Student: Which surface does this antibody Fv cover on its target, a nuclear transport factor 2 family protein from Echinicola?

Target: MTEKGKFLKSFNEAFANGDIKTVLDAMTDDVEWVIVGDKTILGKAAVQSELQQMMPKAPLKISLAQIITHGKEAAVSGKIKMKDESLYAFCDTYEFSGFKNPKIKKMVSFVIKVDQTA

Starting binder: VH: QVQLVQSGAEVRKPGASVTVSCKTSGYTLTDHMIVWVRQAPGQGLEWMGVIEPDVGRGYFAQKFKGRVTLTRDTSTSTVFMELSSLRSDDTAIYYCARDNPDVPGNEELGVIDFWGQGTLVTVSS VL: DIVMTQSPLSLPVTPGEAASISCRSSQSVLLDNGNNLLDWYLQKPGQSPQLLIYLASNRYTGVPHRFSGSGSGTEFTLKISRVEAEDVGVYYCMQSYEDYTFGQGTKVEIK

Co-folded model of the target and the binder:
């Protein structure tokens, strides 16, 4: 696994655990978060507010399927199970701020509710 | 032995284009990125862009976007830098250099360790 | 854009003297893993740049022990404990935290 792959694994685990500080520390101050079909969130302060609304409850169950990294870009796919047992599949794409610096400058989230038989 | 050998000096008129080649040996081209850096006479070093030779994707400094094209030919282990719409202030020595990518098992991440000999490009009317 | 500022820009030295070159970045180049994405290069007269120090403090293979790098975050120093005639040239710091940016260069010459 690449160093950026390890970074993204830890990032997604922090998100699932509700570790907002670790999630924010992984991002640049001018981060852009696009939640496809929903909203675009600009800047670390706005991301913090969004995360506080999303993640005030108990840790979520996450399973990561693929982590693909290349240059300044990456994709992570997986599933998240919510406390109400609803299951979501996701694929997030990332743009890092550098070839060696893994801070996230842009994240695009594709999230789809699925059933257990998918 | 790792080696980067660049094409010879070029003279161009303003408005023309130039292509500099960088032939690599002693390693597998697609295992590393190639960075392009230039140096105007009496000036410091200036980054132009980088290519990922495995997929052919280039990334460019903002100053050069739209004028620089980076390509490669993996069968000859060669990368190419084309600079278009040349101006007199593009007169410089152009270097290619090898950069260590973030790949599994690479413990020398972040090291630009080998440089080409440089190619003088002169732009004059 | 991360701006790299070197000081001094010209450094005449007597052989056997110590030399110290400063490099400051406009923002931190420190990774969470403790590594600083800051490298030092020497360009000898008429030659291509050559790597001296990587990740702020690691000597590249074959680089004499008289060269040492230190610093973290935004402030970095290259020291040459006893300058030799072969050390003449222009020294550049470079960050690779956000793309690539070089300092202006420090010309070291024998006075």
């Amino acid at each position: 696994m690449t160093e950026k792959g390890k970074f993204l694994k830890s990032f997604n685990e922090a998100f699932a655990n509700g570790d907002i500080k670790t999630v924010l520390d992984a991002m640049t101050d001018d981060v852009e978060w696009v939640i496809v079909g929903d909203k675009t969130i600009l800047g670390k302060a706005a991301v913090q507010s969004e995360l506080q609304q999303m993640m005030p409850k108990a840790p979520l169950k996450i399973s990561l399927a693929q982590i693909i990294t290349h240059g300044k870009e990456a994709a992570v796919s997986g599933k998240i199970k919510m406390k109400d047992e609803s299951l979501y599949a996701f694929c997030d794409t990332y743009e890092f701020s550098g070839f060696k610096n893994p801070k996230i400058k842009k994240m695009v989230s594709f999230v789809i509710k699925v059933d257990q038989t998918a | 032995q790792v080696q980067l050998v660049q094409s010879g000096a070029e003279v161009r008129k303003p408005g023309a284009s130039v292509t500099v080649s960088c032939k690599t040996s002693g390693y597998t081209l697609t295992d590393h990125m190639i960075v392009w850096v230039r140096q105007a006479p009496g000036q410091g070093l200036e980054w132009m862009g980088v290519i990922e030779p495995d997929v052919g994707r280039g990334y460019f400094a903002q100053k050069f976007k739209g004028r620089v094209t980076l390509t490669r030919d993996t069968s000859t282990s060669t990368v190419f830098m084309e600079l278009s719409s040349l101006r007199s202030d593009d007169t410089a020595i152009y270097y290619c250099a090898r950069d260590n990518p973030d790949v599994p098992g690479n413990e020398e991440l972040g090291v630009i360790d080998f440089w080409g000999q440089g190619t003088l490009v002169t732009v004059s009317s | 854009d991360i701006v790299m500022t070197q000081s001094p820009l010209s450094l005449p030295v007597t052989p056997g003297e110590a030399a110290s070159i400063s490099c400051r970045s406009s923002q931190s180049v420190l990774l969470d893993n403790g590594n600083n994405l800051l490298d030092w290069y020497l360009q000898k007269p008429g030659q291509s740049p050559q790597l001296l120090i990587y990740l702020a403090s690691n000597r590249y293979t074959g680089v004499p022990h008289r060269f040492s790098g230190s610093g973290s975050g935004t402030e970095f120093t290259l020291k040459i404990s006893r300058v030799e005639a072969e050390d003449v040239g222009v020294y550049y710091c470079m960050q690779s935290y956000e793309d690539y940016t070089f300092g202006q260069g420090t010309k070291v010459e024998i006075k």

Tutor: It covers the N-terminus and the loops around H70 to E73 and F99 to K103. Every structure and effect here comes from prediction, not measurement. Numbering is sequential along each chain; binder residues carry VH or VL, and unmarked ones are the target's.

Student: VH E52 hydrogen-bonds to H70 and the G71 backbone, VH D102 to the E3 and K4 backbone, and VL Y100 touches F99. What's the verdict on VH E52D, VH D102F and VL Y100F?

Tutor: Neutral. Predicted binding is about unchanged, so the baseline stays. VH D52 keeps H70 and VL F100 keeps F99, while VH F102 lets go of the target, suggesting those backbone bonds are dispensable here.

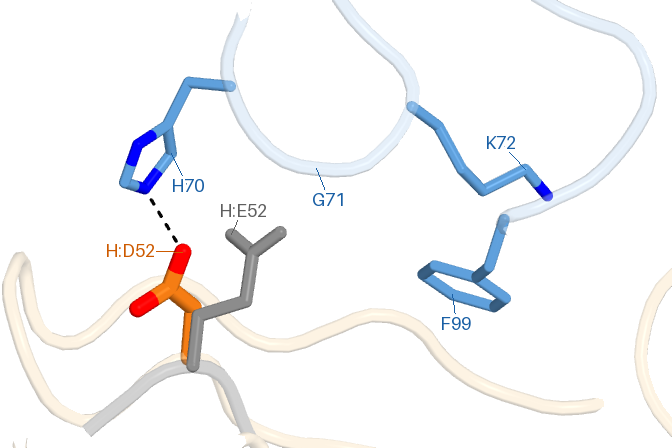
VH E52D near H70, G71, K72 and F99, with the old side chain gray, the new orange and target residues blue. Each close-up shows one of several predicted models, with close polar atoms joined by dashes; the discussion ignores those that don't recur across predictions.

Student: VH Y59 rests against K72 and F99. Would ordering VH Y59W give me a better binder?

Tutor: Yes, a better predicted binder, and the new baseline. Tryptophan also reaches H70, G71 and E73. Its broader ring probably covers enough loop to outweigh a lost hydrogen bond between VH D54 and H70.

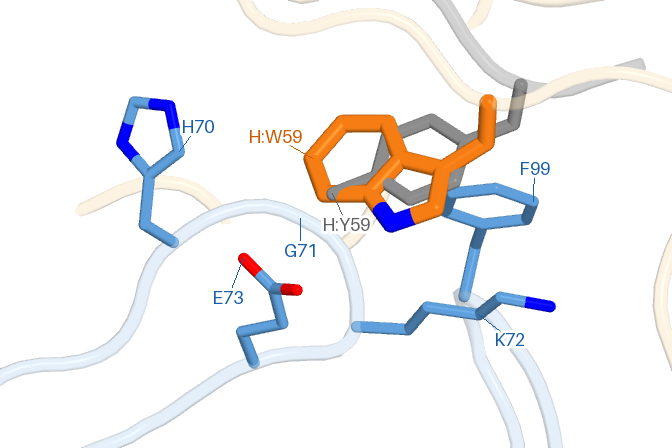
VH Y59W beside H70 to E73 and F99.

Student: VH V50 meets F99, and VL E98 grazes S97, G98 and K105. Does VH V50F with VL E98W improve recognition?

Tutor: No, predicted recognition worsens sharply, and no reliable complex emerges. Phenylalanine may crowd F99, though either bulky mutation could be responsible.

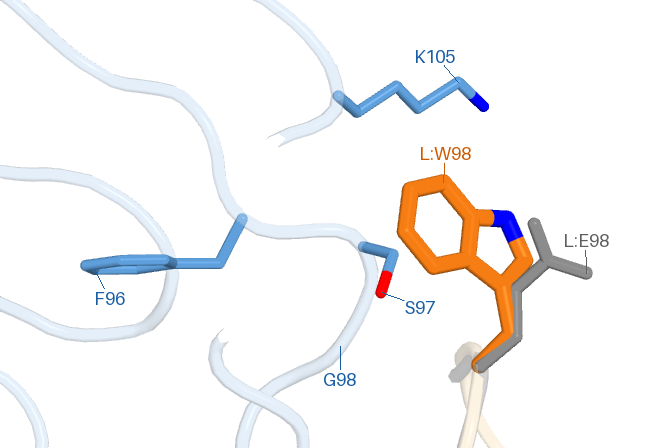
VL E98W near S97, G98 and K105, overlaid on the baseline pose.

Student: The VH G110 backbone hydrogen-bonds to K100, while VH I112 has no lasting contact. Do VH G110K and VH I112P cost us anything?

Tutor: No cost; modelled binding holds, and the baseline stays. VH P112 brushes K100, and VH K110 keeps the bond, presumably because it needs only the backbone.

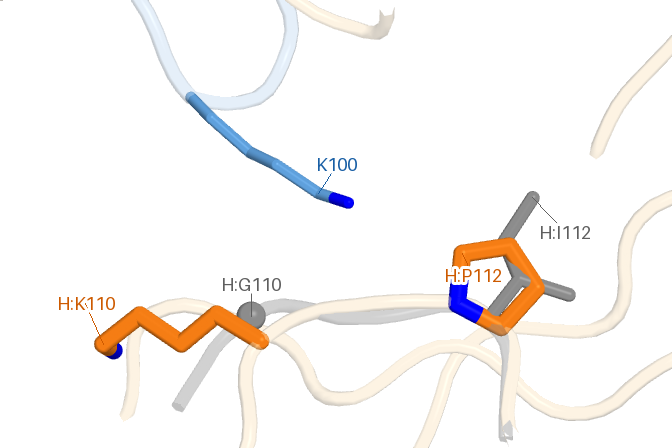
VH G110K and VH I112P beside K100.

Student: VH D99 forms a salt bridge with K100, which VH V111 skims, and VL D32 forms one with K103. I'm deciding whether to order VH D99A, VH V111T and VL D32H. Better or worse?

Tutor: Far worse; predicted binding drops, leaving the binder's placement uncertain. Removing the acidic partners of both lysines is the likely reason.

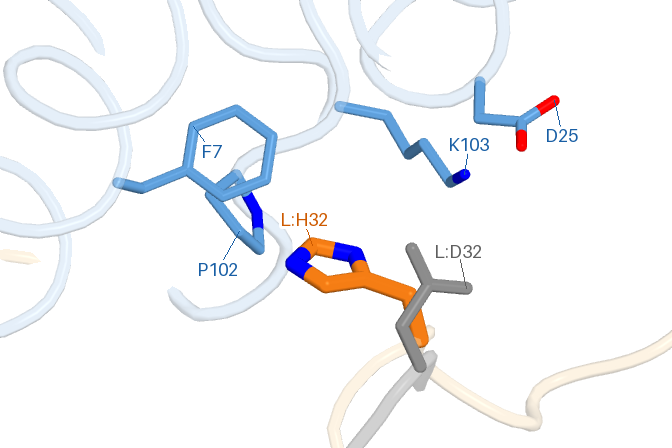
VL D32H near F7, D25 and K103, overlaid on the baseline pose.

Student: VH P101 lies against F99 and K100, and VL Y97 touches N101, bonding to it through its own backbone. My colleague thinks VH P101L with VL Y97S binds more poorly. Is that true?

Tutor: Yes, the prediction agrees. VH L101 loses steady contact, and VL S97 only grazes the target's S97, G98 and N101. Both mutations plausibly loosen the hold on that loop.

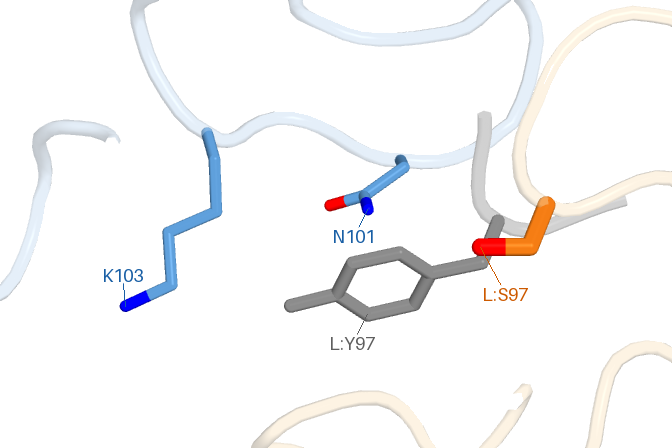
VL Y97S beside N101 and K103.

Student: VH W59 covers H70 to E73 and F99, VH D102 meets T2 to K4, and VL D99 pairs with K72. What's the verdict on VH W59Y, VH D102P and VL D99N?

Tutor: Unfavourable, with weaker predicted binding and no dependable structure. Asparagine lacks the charge that suits K72, and proline may distort CDR-H3, but their effects can't be separated from shrinking the ring.

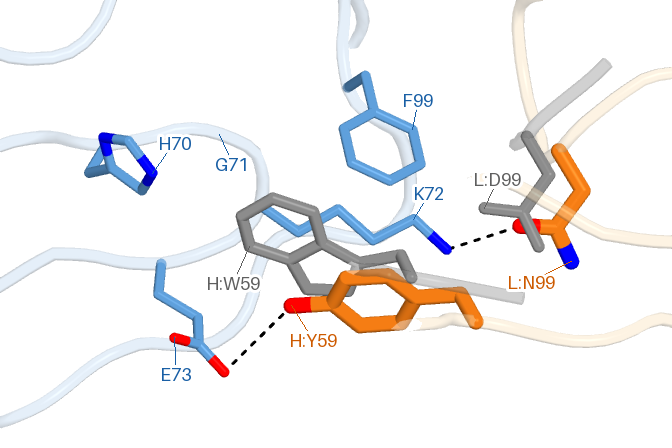
VH W59Y and VL D99N near H70 to E73 and F99.

Student: Take those same aspartates, plus VL S96, which touches K100. Would ordering VH D102Q, VL S96W and VL D99Y give me a better binder?

Tutor: No, a much worse one is predicted, with no settled binding mode. Tryptophan may crowd K100, while tyrosine cannot replace the salt bridge to K72.

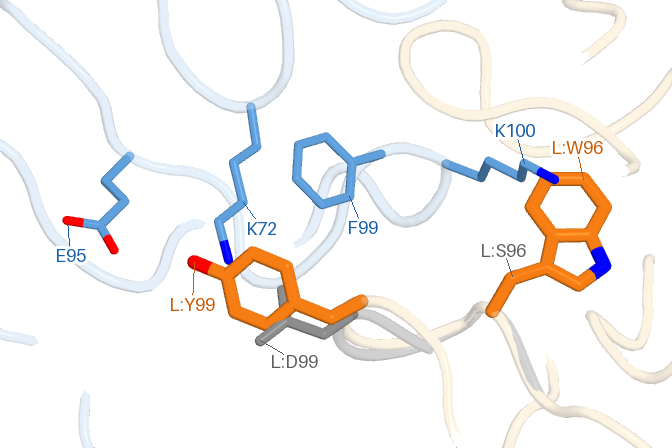
VL D99Y and VL S96W near K72, F99 and K100, overlaid on the baseline pose.

Student: With VH D102 at the N-terminus and VL Y97 on N101, does VH D102Y plus VL Y97S improve recognition?

Tutor: No, computed recognition worsens. VH Y102 disengages, and VL S97 hydrogen-bonds to N101 without packing against it. An earlier variant tolerates an aromatic at VH 102, so I suspect the missing ring at VL 97.

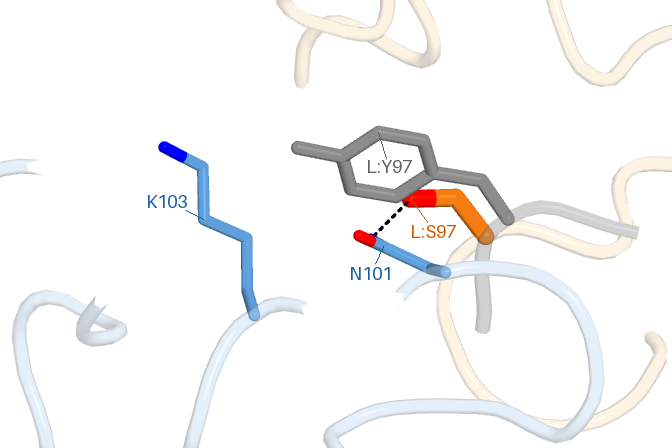
VL Y97S with N101 and K103.

Student: VH P104 touches T2, and VH G105 has no regular partner. Do VH P104K and VH G105D cost us anything?

Tutor: No, the pair gains predicted binding and joins the baseline. VH K104 still touches T2, and VH D105 forms a salt bridge with K6, despite lying near the acidic E3. Neighbouring CDR-H3 residues rearrange their hydrogen bonds to reach E3, K4 and G71. Both the charge pair and a reshaped loop may contribute.

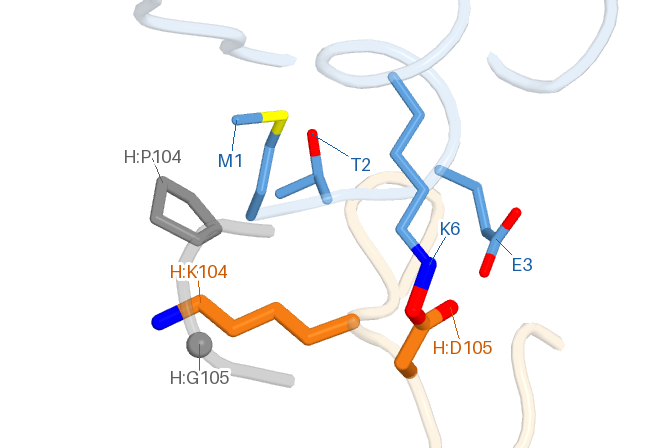
VH P104K and VH G105D near M1, T2, E3 and K6, with the previous binder overlaid on the new pose.

Student: VH W59 now covers G71 to E73 and F99, the VH G110 backbone holds K100, and VL Y97 leans on N101. I'm considering VH W59Y, VH G110S and VL Y97H. Better or worse?

Tutor: Better; predicted binding improves, and all three carry forward. VH S110 adds a side-chain hydrogen bond to K100, and VL H97 both packs and hydrogen-bonds with N101. VH Y59 covers only K72 and F99, but VH D54 regains H70. The added polar bonds plausibly outweigh the smaller ring.

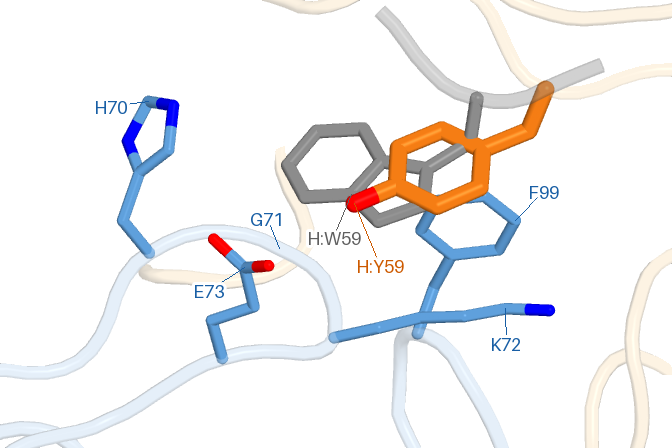
VH W59Y beside H70 to E73 and F99.

Student: VH S110 bonds to K100, and VL D32 now just brushes F7 and K103. My colleague expects poorer binding from VH S110Q with VL D32E. Your opinion?

Tutor: Yes, predicted binding is much poorer. VH Q110 keeps the backbone bond but loses serine's side-chain bond, and VL E32 skims F7, D25, A26 and K103. The lost bond or repulsion from D25 may matter, though the contacts hardly explain so large a fall.

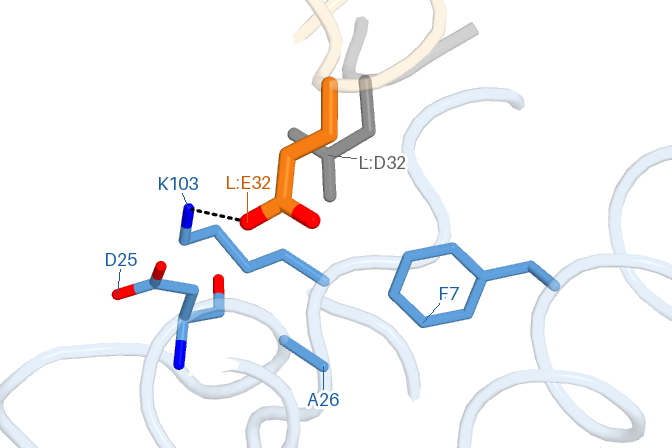
VL D32E near F7, D25, A26 and K103.

Student: VH M33 touches F99, VH D102 now pairs with K4 and contacts T69 to G71, and VL H97 holds N101. What's the verdict on VH M33W, VH D102H and VL H97R?

Tutor: Very unfavourable, with far weaker predicted binding and no trustworthy complex. Crowding at F99, losing the K4 salt bridge and adding positive charge near lysines could all contribute.

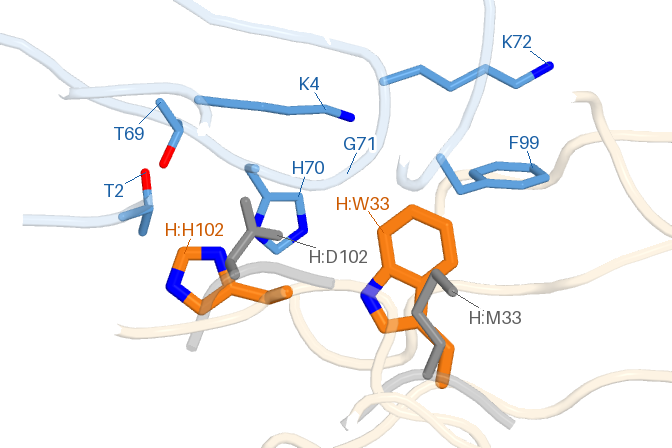
VH D102H and VH M33W near K4, T69 to K72 and F99.

Student: VH D99 still pairs with K100. Would ordering VH D99G alone give me a better binder?

Tutor: No, a far worse one is expected, and its placement is unresolved. This variant isolates the aspartate. Its salt bridge probably anchors K100, although glycine might also loosen the loop.

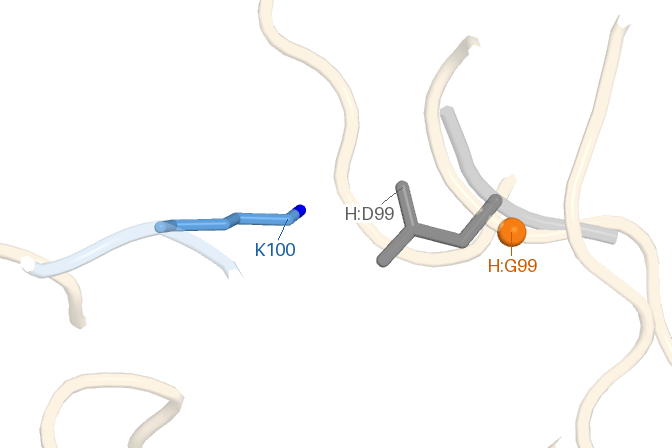
VH D99G beside K100, overlaid on the baseline pose.

Student: VL L37 also lies against K100. Does VL L37D improve recognition?

Tutor: No, modelled recognition worsens greatly. Aspartate only grazes K100 and N101, and VL L31 loses N101. Lysine has a long hydrocarbon stem, which leucine probably shelters, so an opposite charge is no substitute here.

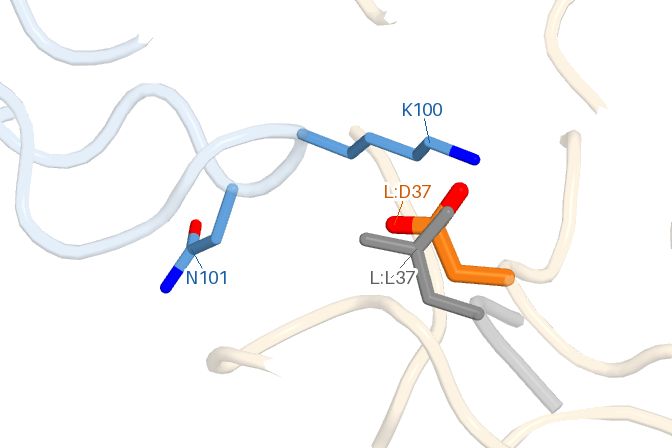
VL L37D beside K100 and N101.

Student: VH V55 lightly touches H70, and VH Y59 sits on K72 and F99. Do VH V55A and VH Y59F cost us anything?

Tutor: Yes, some predicted binding is lost. VH F59 keeps both partners, but VH A55 leaves H70, and VH E52 ends up near the like-charged E73. The valine or the tyrosine's hydroxyl may help position CDR-H2.

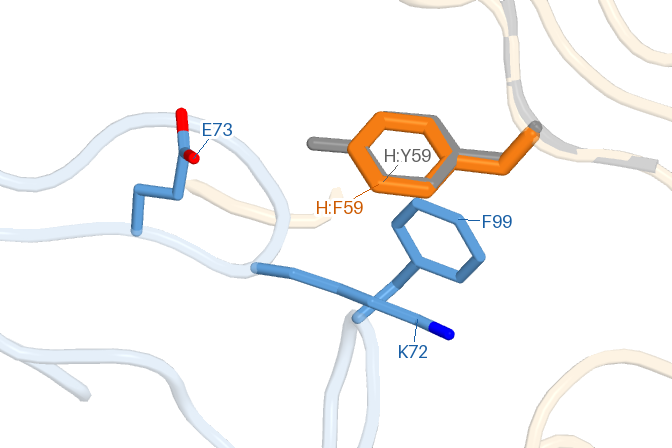
VH Y59F beside K72, E73 and F99.

Student: VH D54 bonds to H70, VH P101 touches F99 and bonds through its backbone to K4, and VL L37 flanks K100. Does combining VH D54S, VH P101G and VL L37G weaken binding, as my colleague thinks?

Tutor: Yes, severely in the prediction, which finds no convincing arrangement. Losing the leucine is a likely contributor, given VL L37D, and the other mutations may compound it.

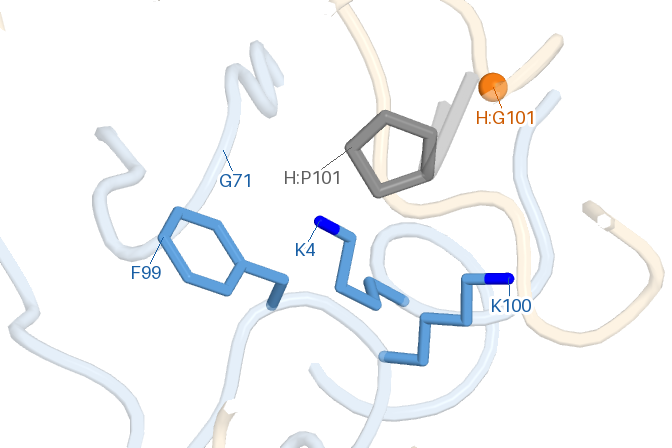
VH P101G near K4, G71, F99 and K100, overlaid on the baseline pose.

Student: Which design comes out best overall?

Tutor: The one carrying VH P104K, VH G105D, VH G110S and VL Y97H, with tyrosine restored at VH 59. Its predicted binding is far better than the start's, and its interface is modelled with confidence.

Final binder: VH: QVQLVQSGAEVRKPGASVTVSCKTSGYTLTDHMIVWVRQAPGQGLEWMGVIEPDVGRGYFAQKFKGRVTLTRDTSTSTVFMELSSLRSDDTAIYYCARDNPDVKDNEELSVIDFWGQGTLVTVSS VL: DIVMTQSPLSLPVTPGEAASISCRSSQSVLLDNGNNLLDWYLQKPGQSPQLLIYLASNRYTGVPHRFSGSGSGTEFTLKISRVEAEDVGVYYCMQSHEDYTFGQGTKVEIK

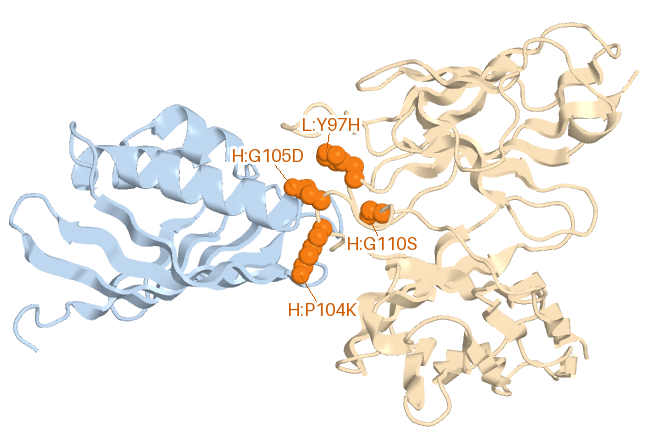
The final complex, with the target pale blue, the binder pale orange and side chains that differ from the start as orange spheres.

Student: So what does this target want from a binder?

Tutor: The predictions favour surrounding K100, with an acid at VH 99 for its charge and leucine at VL 37 for its stem. Single mutations support both. Evidence from combined mutations favours serine at VH 110 for K100, and a hydrogen-bonding ring at VL 97 for N101.

Around F99, they favour keeping the hydrophobic and aromatic lining of VH M33, VH V50, VH Y59, VH P101 and VL Y100. Elsewhere, opposite charges meet: VH D102 with K4, VH D105 with K6, VL D99 with K72, and VH R57 with E73.

They argue against stripping acids from this lysine-rich interface or shrinking VL 37. Less certainly, they disfavour serine at VL 97 and large aromatics at VH 33, VH 50 or VL 96.